# Reading the interface between a minibinder and a protein adenylyltransferase

The starting design is a 63-residue, three-helix minibinder that sits against a helix and neighbouring loops and strands of its target, a protein adenylyltransferase.

Target sequence: MTSRDEILDLLKSIKSDLTSRYKVRSIGLFGSFARMEGRTDSDVDLLVDFCEGADLFDLIELSDYPEEKIGRHVDLATPRAHRPEIRDGIYRDVVYA

Starting design: MSPEEEDRIINQIVDAAAAVIEKRGKKPMTRRKIKMLIRNFVADKGGSKAYMMRFLADLRRYA

Backbone model:
Amino acid sequence: MTSRDEILDLLKSIKSDLTSRYKVRSIGLFGSFARMEGRTDSDVDLLVDFCEGADLFDLIELSDYPEEKIGRHVDLATPRAHRPEIRDGIYRDVVYA
Amino acid sequence: MSPEEEDRIINQIVDAAAAVIEKRGKKPMTRRKIKMLIRNFVADKGGSKAYMMRFLADLRRYA
Repeated sequence: MTSRDEILDLLKSIKSDLTSRYKVRSIGLFGSFARMEGRTDSDVDLLVDFCEGADLFDLIELSDYPEEKIGRHVDLATPRAHRPEIRDGIYRDVVYA
Repeated sequence: MSPEEEDRIINQIVDAAAAVIEKRGKKPMTRRKIKMLIRNFVADKGGSKAYMMRFLADLRRYA
């Protein structure tokens, strides 16, 4: 069964690939799984911060990689994708791998 | 730029990105998901027309 800690372990196991292949500076888990409230049908919410040189090719290459490793639907978000009011909740919940 | 102009450029980027995804043999993605990812990424980069047009050109050359 998928849990917060299982997702974090998977992210840690692929972190060097995320950095070297996709220019990911940091990756964190937020949302229901980060709060340990995830259900069998819950999406996995990941917060991805890209290095300065990242472009749309890096995004395209990353688009299905976490889903392949986790085996669940993944919603990728970036730091500026949300309004400030919503961001406070995300940063309160986020657990970085 | 206007919201309409931005949406037209994003739709062109989505089309080009879909072609790259197919060419690279990646798992098929719905147009809706591709568009959501592109919008999030563009928002993170500040949404400059110049950068969007550069990315569109790069995607088209790659595909």

The binder's second helix places Ile38 and Phe41 against target Leu56, while its Asn40 and Asp44 meet the target loop from Thr78 to Ala81. The third helix covers target Asp55, Leu56 and Phe57. The first helix and the loop after it lie along target Ile60, Glu61 and Asp64.

Each design is compared with the parent sequence, meaning the best one so far. All structures and outcomes here come from computation, and none has been checked by experiment.

## 1. F41W

Phe41, in the binder's second helix, rests against target Phe50, Asp55, Leu56 and Leu59. With tryptophan in its place, predicted affinity is essentially unchanged, and the parent sequence stays.

The larger ring keeps those neighbours and also reaches target Ala54. Elsewhere some contacts form and others disappear, so gains and losses may cancel.

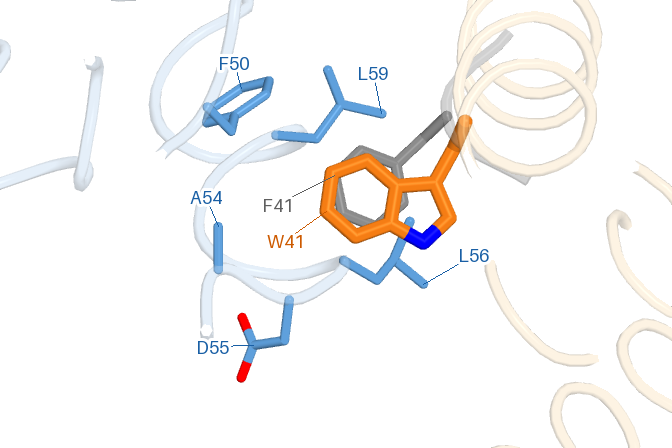
F41W, with the old side chain in gray, the new one in orange, and target Phe50, Ala54, Asp55, Leu56 and Leu59 in blue. The close-ups each come from a single predicted structure, whose polar contacts are dashed; the discussion ignores those that don't recur across predictions.

## 2. F55L

Binder Phe55, in the third helix, touches target Asp55 and Leu56. Computed binding holds steady with leucine, and the mutation is not kept.

The smaller side chain gives up target Asp55 but still meets Leu56, suggesting that this contact does not need an aromatic ring.

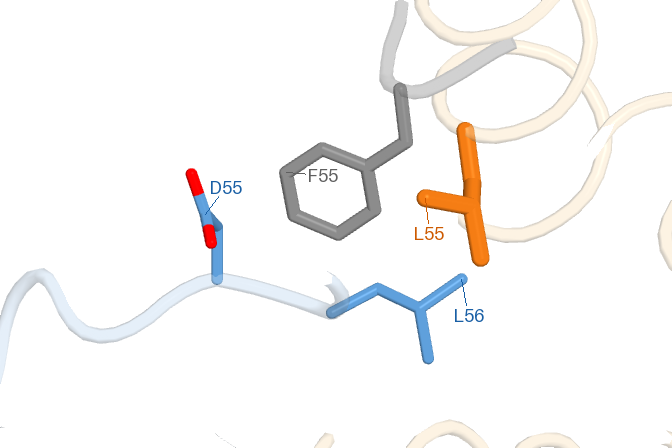
F55L beside target Asp55 and Leu56.

## 3. I13P/R24K

Both mutations lie in the binder's first helix, where Ile13 grazes target Leu56 and Arg24 forms a salt bridge with target Glu61. The design is inferior by the score and is dropped.

No reliable placement on the target emerges, so there are no new contacts to read. Proline lacks the backbone NH that a helix needs for hydrogen bonding, making it a plausible culprit, but its effect cannot be separated from the lysine's.

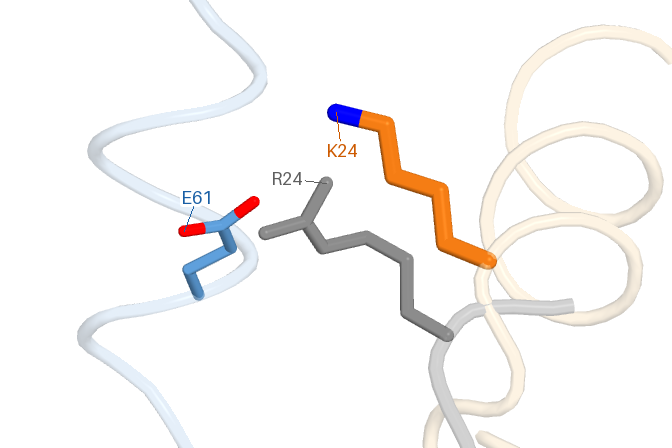
R24K beside target Glu61.

## 4. K26M/F41W

Lys26, in the binder's first loop, lies against target Ile60, hydrogen bonds to the Glu61 backbone and pairs with Asp64. Binder Phe41 occupies the patch around target Leu56 and Leu59. With both replaced, the modelled interface improves, and this becomes the parent sequence.

The binder shifts on the target. Its Met26 touches target Phe57, Ile60 and Glu61, and its Trp41 meets target Ala54, Asp55, Leu56 and Leu59. Binder Arg24 loses its salt bridge, while binder Lys27 gains one with target Glu68. Since F41W alone is neutral, the methionine probably matters, by itself or together with the tryptophan, perhaps by covering nonpolar surface on the target helix.

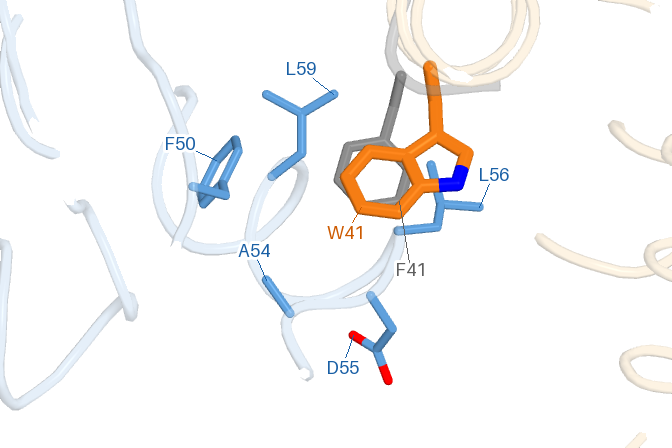
F41W among target Phe50, Ala54, Asp55, Leu56 and Leu59.

## 5. R24G/D44W

Binder Arg24 now only brushes target Phe57. Asp44, in the binder's second helix, hydrogen bonds to target Thr78 and the Arg80 backbone. Together the mutations are expected to hurt, and neither is kept.

Binder Gly24 makes no lasting contact. Binder Trp44 lies against target Phe50 and Thr78 and hydrogen bonds to Asp49 and, through its own backbone, to Arg80. Meanwhile, binder Leu59 leaves target Phe57. Glycine may loosen the first helix, or tryptophan may be too bulky; this design cannot distinguish the two.

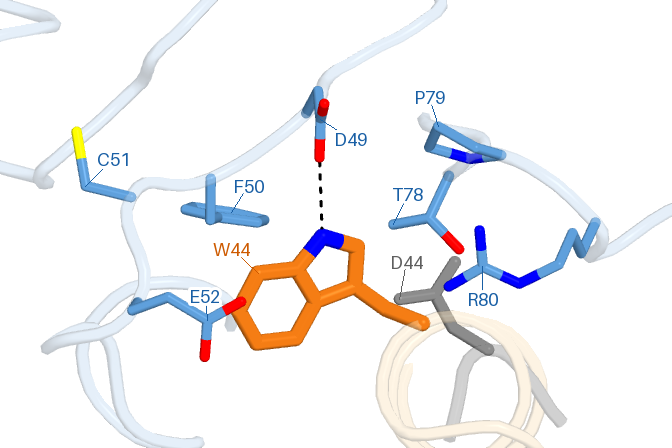
D44W with nearby target residues, including Asp49, Phe50, Thr78 and Arg80.

## 6. D44E

Binder Asp44, which contacts target Thr78 and Arg80, is lengthened by a methylene group. Predicted affinity increases, and the mutation joins the parent sequence.

Glutamate keeps the earlier hydrogen bonds, adds another to the backbone of target Ala81 and forms a salt bridge with target Arg80, although it also approaches the like charge of target Asp49. The longer, more flexible side chain probably fits this loop better. How much the charge itself contributes is not settled by this comparison.

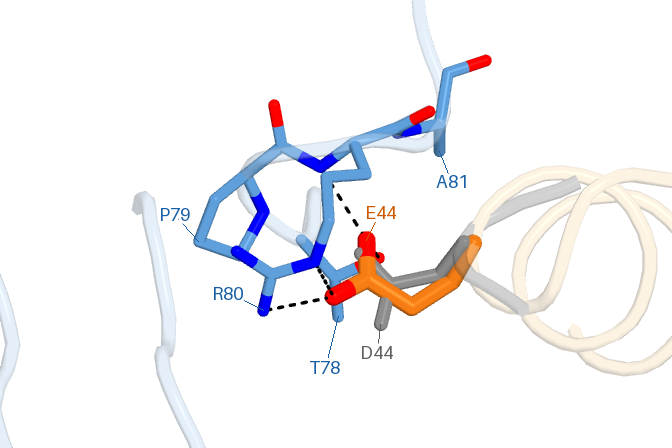
D44E against target Thr78, Pro79, Arg80 and Ala81.

## 7. K33R

Lys33, in the binder's second helix, forms a salt bridge with target Asp64. The arginine version is about level by the score, so lysine stays.

Arginine preserves the bridge and adds hydrogen bonds to target Ser63. These may bring little because they replace similar bonds to water.

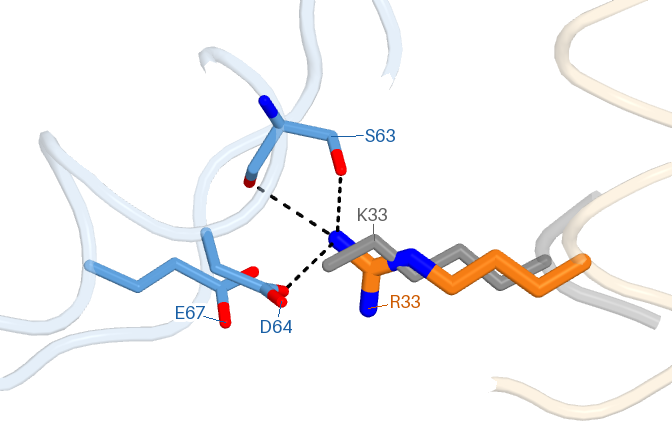
K33R near target Ser63, Asp64 and Glu67.

## 8. I21M

In the parent sequence, Ile21 of the first helix touches target Phe57 and Ile60. Computed binding goes up with methionine, which is carried forward.

The new side chain has the same partners, and binder Ala17 now reaches target Phe57 too. An unbranched, flexible chain may let the helix settle more closely onto this hydrophobic patch.

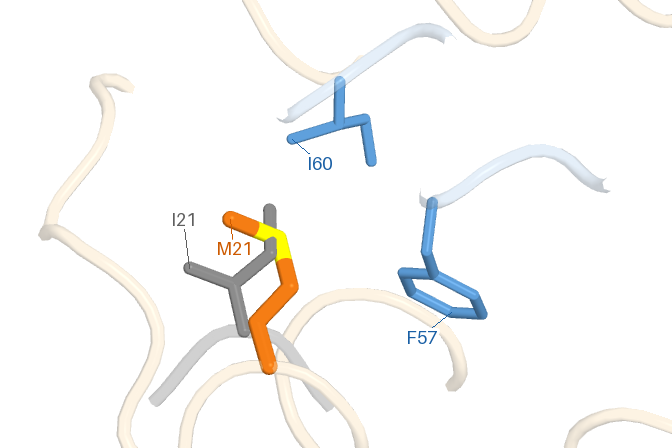
I21M against target Phe57 and Ile60.

## 9. I38V

Binder Ile38, in the second helix, leans on target Leu56. Shortening it to valine leaves the modelled interface about as good as before, and isoleucine is retained.

Valine still reaches target Leu56, so the extra carbon appears dispensable.

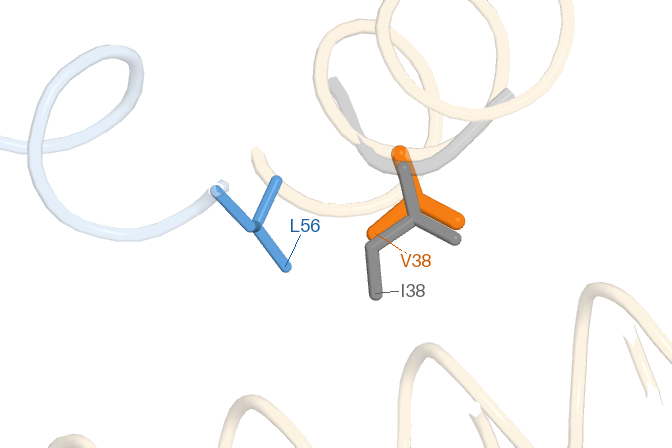
I38V beside target Leu56.

## 10. R24V/L59M

Binder Arg24 and binder Leu59, from the first and third helices, both touch target Phe57. Predicted affinity decreases sharply when they are changed, and the pair is discarded.

Binder Met59 still meets that ring, but binder Val24 has no stable partner and binder Ala17 loses its contact. Valine's modest helix propensity or methionine's different shape could disturb the packing around target Phe57. Neither mutation can be blamed individually.

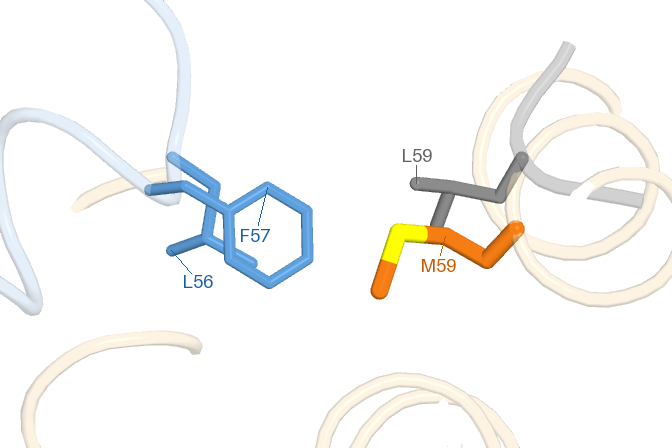
L59M next to target Leu56 and Phe57.

## 11. I34L

Ile34, in the binder's second helix, has no consistent contact with the target. Leucine is expected neither to help nor to hurt, and the parent sequence stands.

The leucine does reach target Ile60. Other binder residues already cover that side chain, so there may be little left to bury.

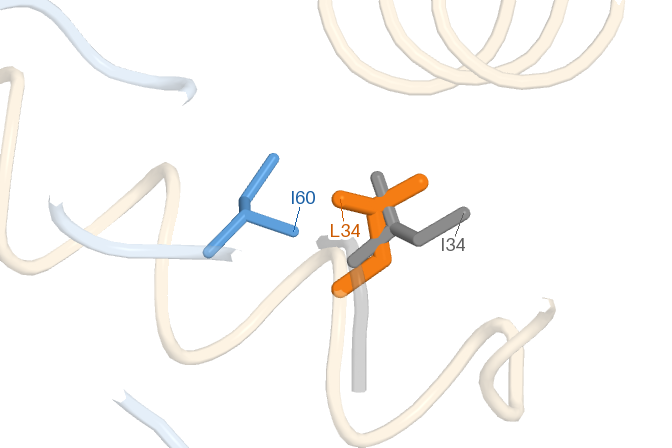
I34L beside target Ile60.

## 12. M21E

Binder Met21, lying on target Phe57 and Ile60, becomes glutamate. The modelled interface deteriorates, so methionine remains.

Glutamate keeps the contact with target Phe57 but loses Ile60. A carboxylate is costly to remove from water, and these nonpolar neighbours probably offer little in return.

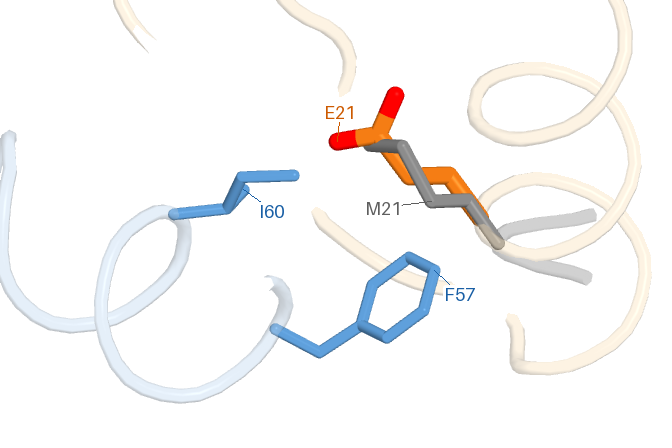
M21E against target Phe57 and Ile60.

## 13. A43L

Ala43, in the binder's second helix, sits against target Ala81. With leucine here, computed binding goes down steeply, and the mutation is rejected.

The larger residue makes no persistent target contact, while binder Lys33 gains a salt bridge with target Glu67. Leucine may not fit where alanine does, though the contacts alone do not explain so large a loss.

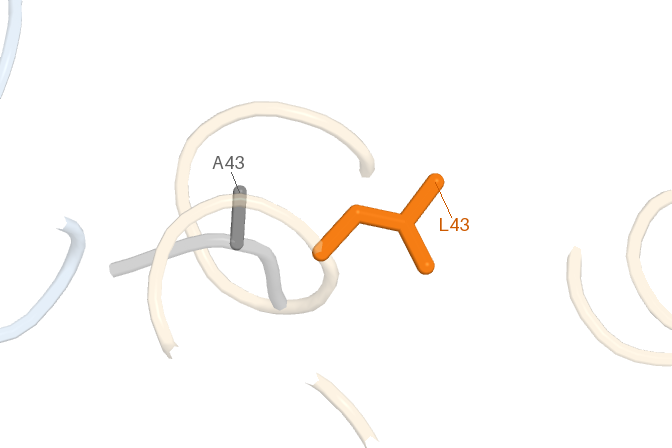
A43L, with the old binder overlaid on the new pose and no target residue near enough to draw.

## 14. E44K

This mutation reverses the charge of binder Glu44, which hydrogen bonds to target Thr78, Arg80 and Ala81 and pairs with the Arg80 side chain. The result is far inferior by the score, and glutamate stays.

Lysine only touches target Thr78, and the links to Arg80 and Ala81 vanish. Repulsion from target Arg80 is a likely reason.

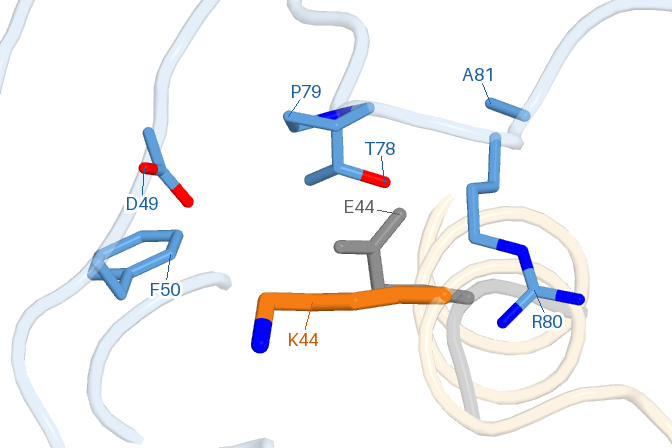
E44K near target Asp49, Phe50 and the loop from Thr78 to Ala81.

## 15. L37V/E44F

In the binder's second helix, Leu37 touches target Leu59, Ile60 and Ser63, and Glu44 engages the target's Thr78 to Ala81 loop. Replacing both is expected to hurt greatly, and the parent sequence is unchanged.

Binder Val37 no longer reaches target Ser63. Binder Phe44 lies on target Phe50, Thr78 and Pro79, with a backbone hydrogen bond to Arg80 but no salt bridge. Binder Ala17 also leaves target Phe57. The shorter valine, the rigid ring or both could be responsible.

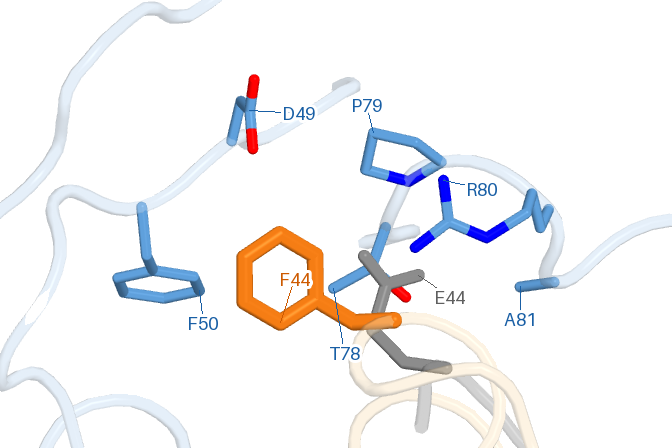
E44F with target Asp49, Phe50 and the Thr78 to Ala81 loop.

## 16. E44M

Binder Glu44, with its hydrogen bonds to the target loop and its salt bridge to target Arg80, now changes alone to methionine. Predicted affinity barely moves, and glutamate is kept.

Methionine rests on target Phe50, Thr78 and Pro79, and its backbone hydrogen bonds to Arg80. Binder Asn40 also engages target Thr78 more fully. The salt bridge therefore seems replaceable by other contacts. Phenylalanine has the same partners in design 15, so losing glutamate is unlikely to explain that drop by itself.

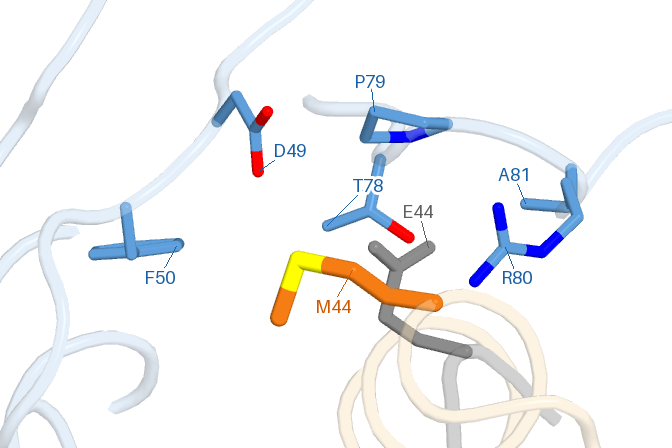
E44M beside target Asp49, Phe50 and residues Thr78 to Ala81.

## 17. N40L

Asn40, in the binder's second helix, hydrogen bonds to target Thr78. With leucine, the modelled interface improves greatly, and the mutation is adopted.

Leucine gives up the hydrogen bond and nestles against target Leu59, Leu76 and Thr78. The site is largely nonpolar, so burying a hydrophobic side chain of similar size probably outweighs the lost bond.

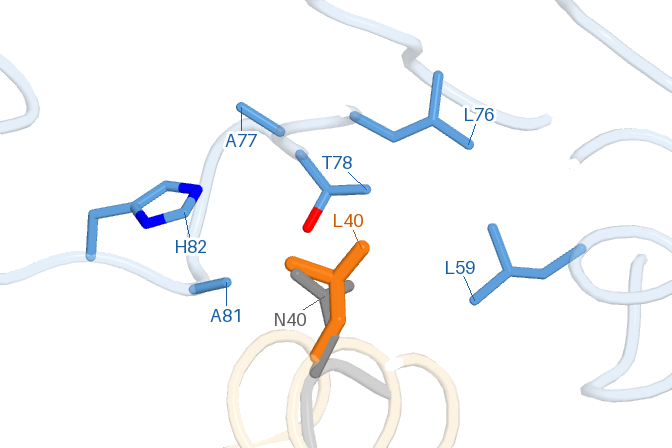
N40L among target Leu59, Leu76, Ala77, Thr78, Ala81 and His82.

## The best design and what the target wants

Design 17 is the best overall. It carries I21M/K26M/N40L/F41W/D44E, is far superior to the start by the score, and has a confidently predicted interface.

Final sequence: MSPEEEDRIINQIVDAAAAVMEKRGMKPMTRRKIKMLIRLWVAEKGGSKAYMMRFLADLRRYA

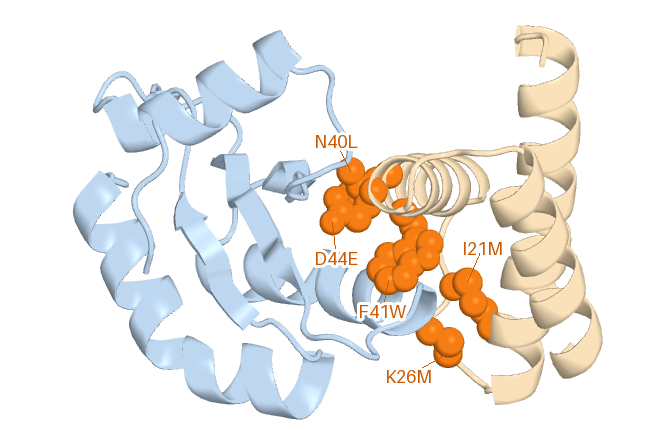
The final complex, with the target in pale blue, the binder in pale orange and the side chains that differ from the start as orange spheres.

The predictions favor broad hydrophobic coverage of the target helix. Flexible methionines at binder positions 21 and 26 suit target Phe57 and Ile60, and leucine at binder position 40 suits the site between target Leu59, Leu76 and Thr78, with binder Leu37 alongside. The patch around target Leu56 is more forgiving: the binder can carry either phenylalanine or tryptophan at 41, and somewhat smaller nonpolar residues at 38 or 55.

At the target's Thr78 to Ala81 loop, the predictions favor a small residue at binder position 43 and a long, flexible one at 44, either glutamate or methionine. Binder Lys27 and Lys33 complement the acidic edge formed by target Asp64 and Glu68, where arginine at binder position 33 adds no computed benefit.

The binder changes to avoid, by these predictions, are a negative charge at 21, bulk at 43 and a positive charge at 44. I13P/R24K, R24G/D44W, R24V/L59M and L37V/E44F are disfavored as pairs. Each includes a residue less suited to a helix than the one it replaces, which suggests caution with proline, glycine and valine at those positions.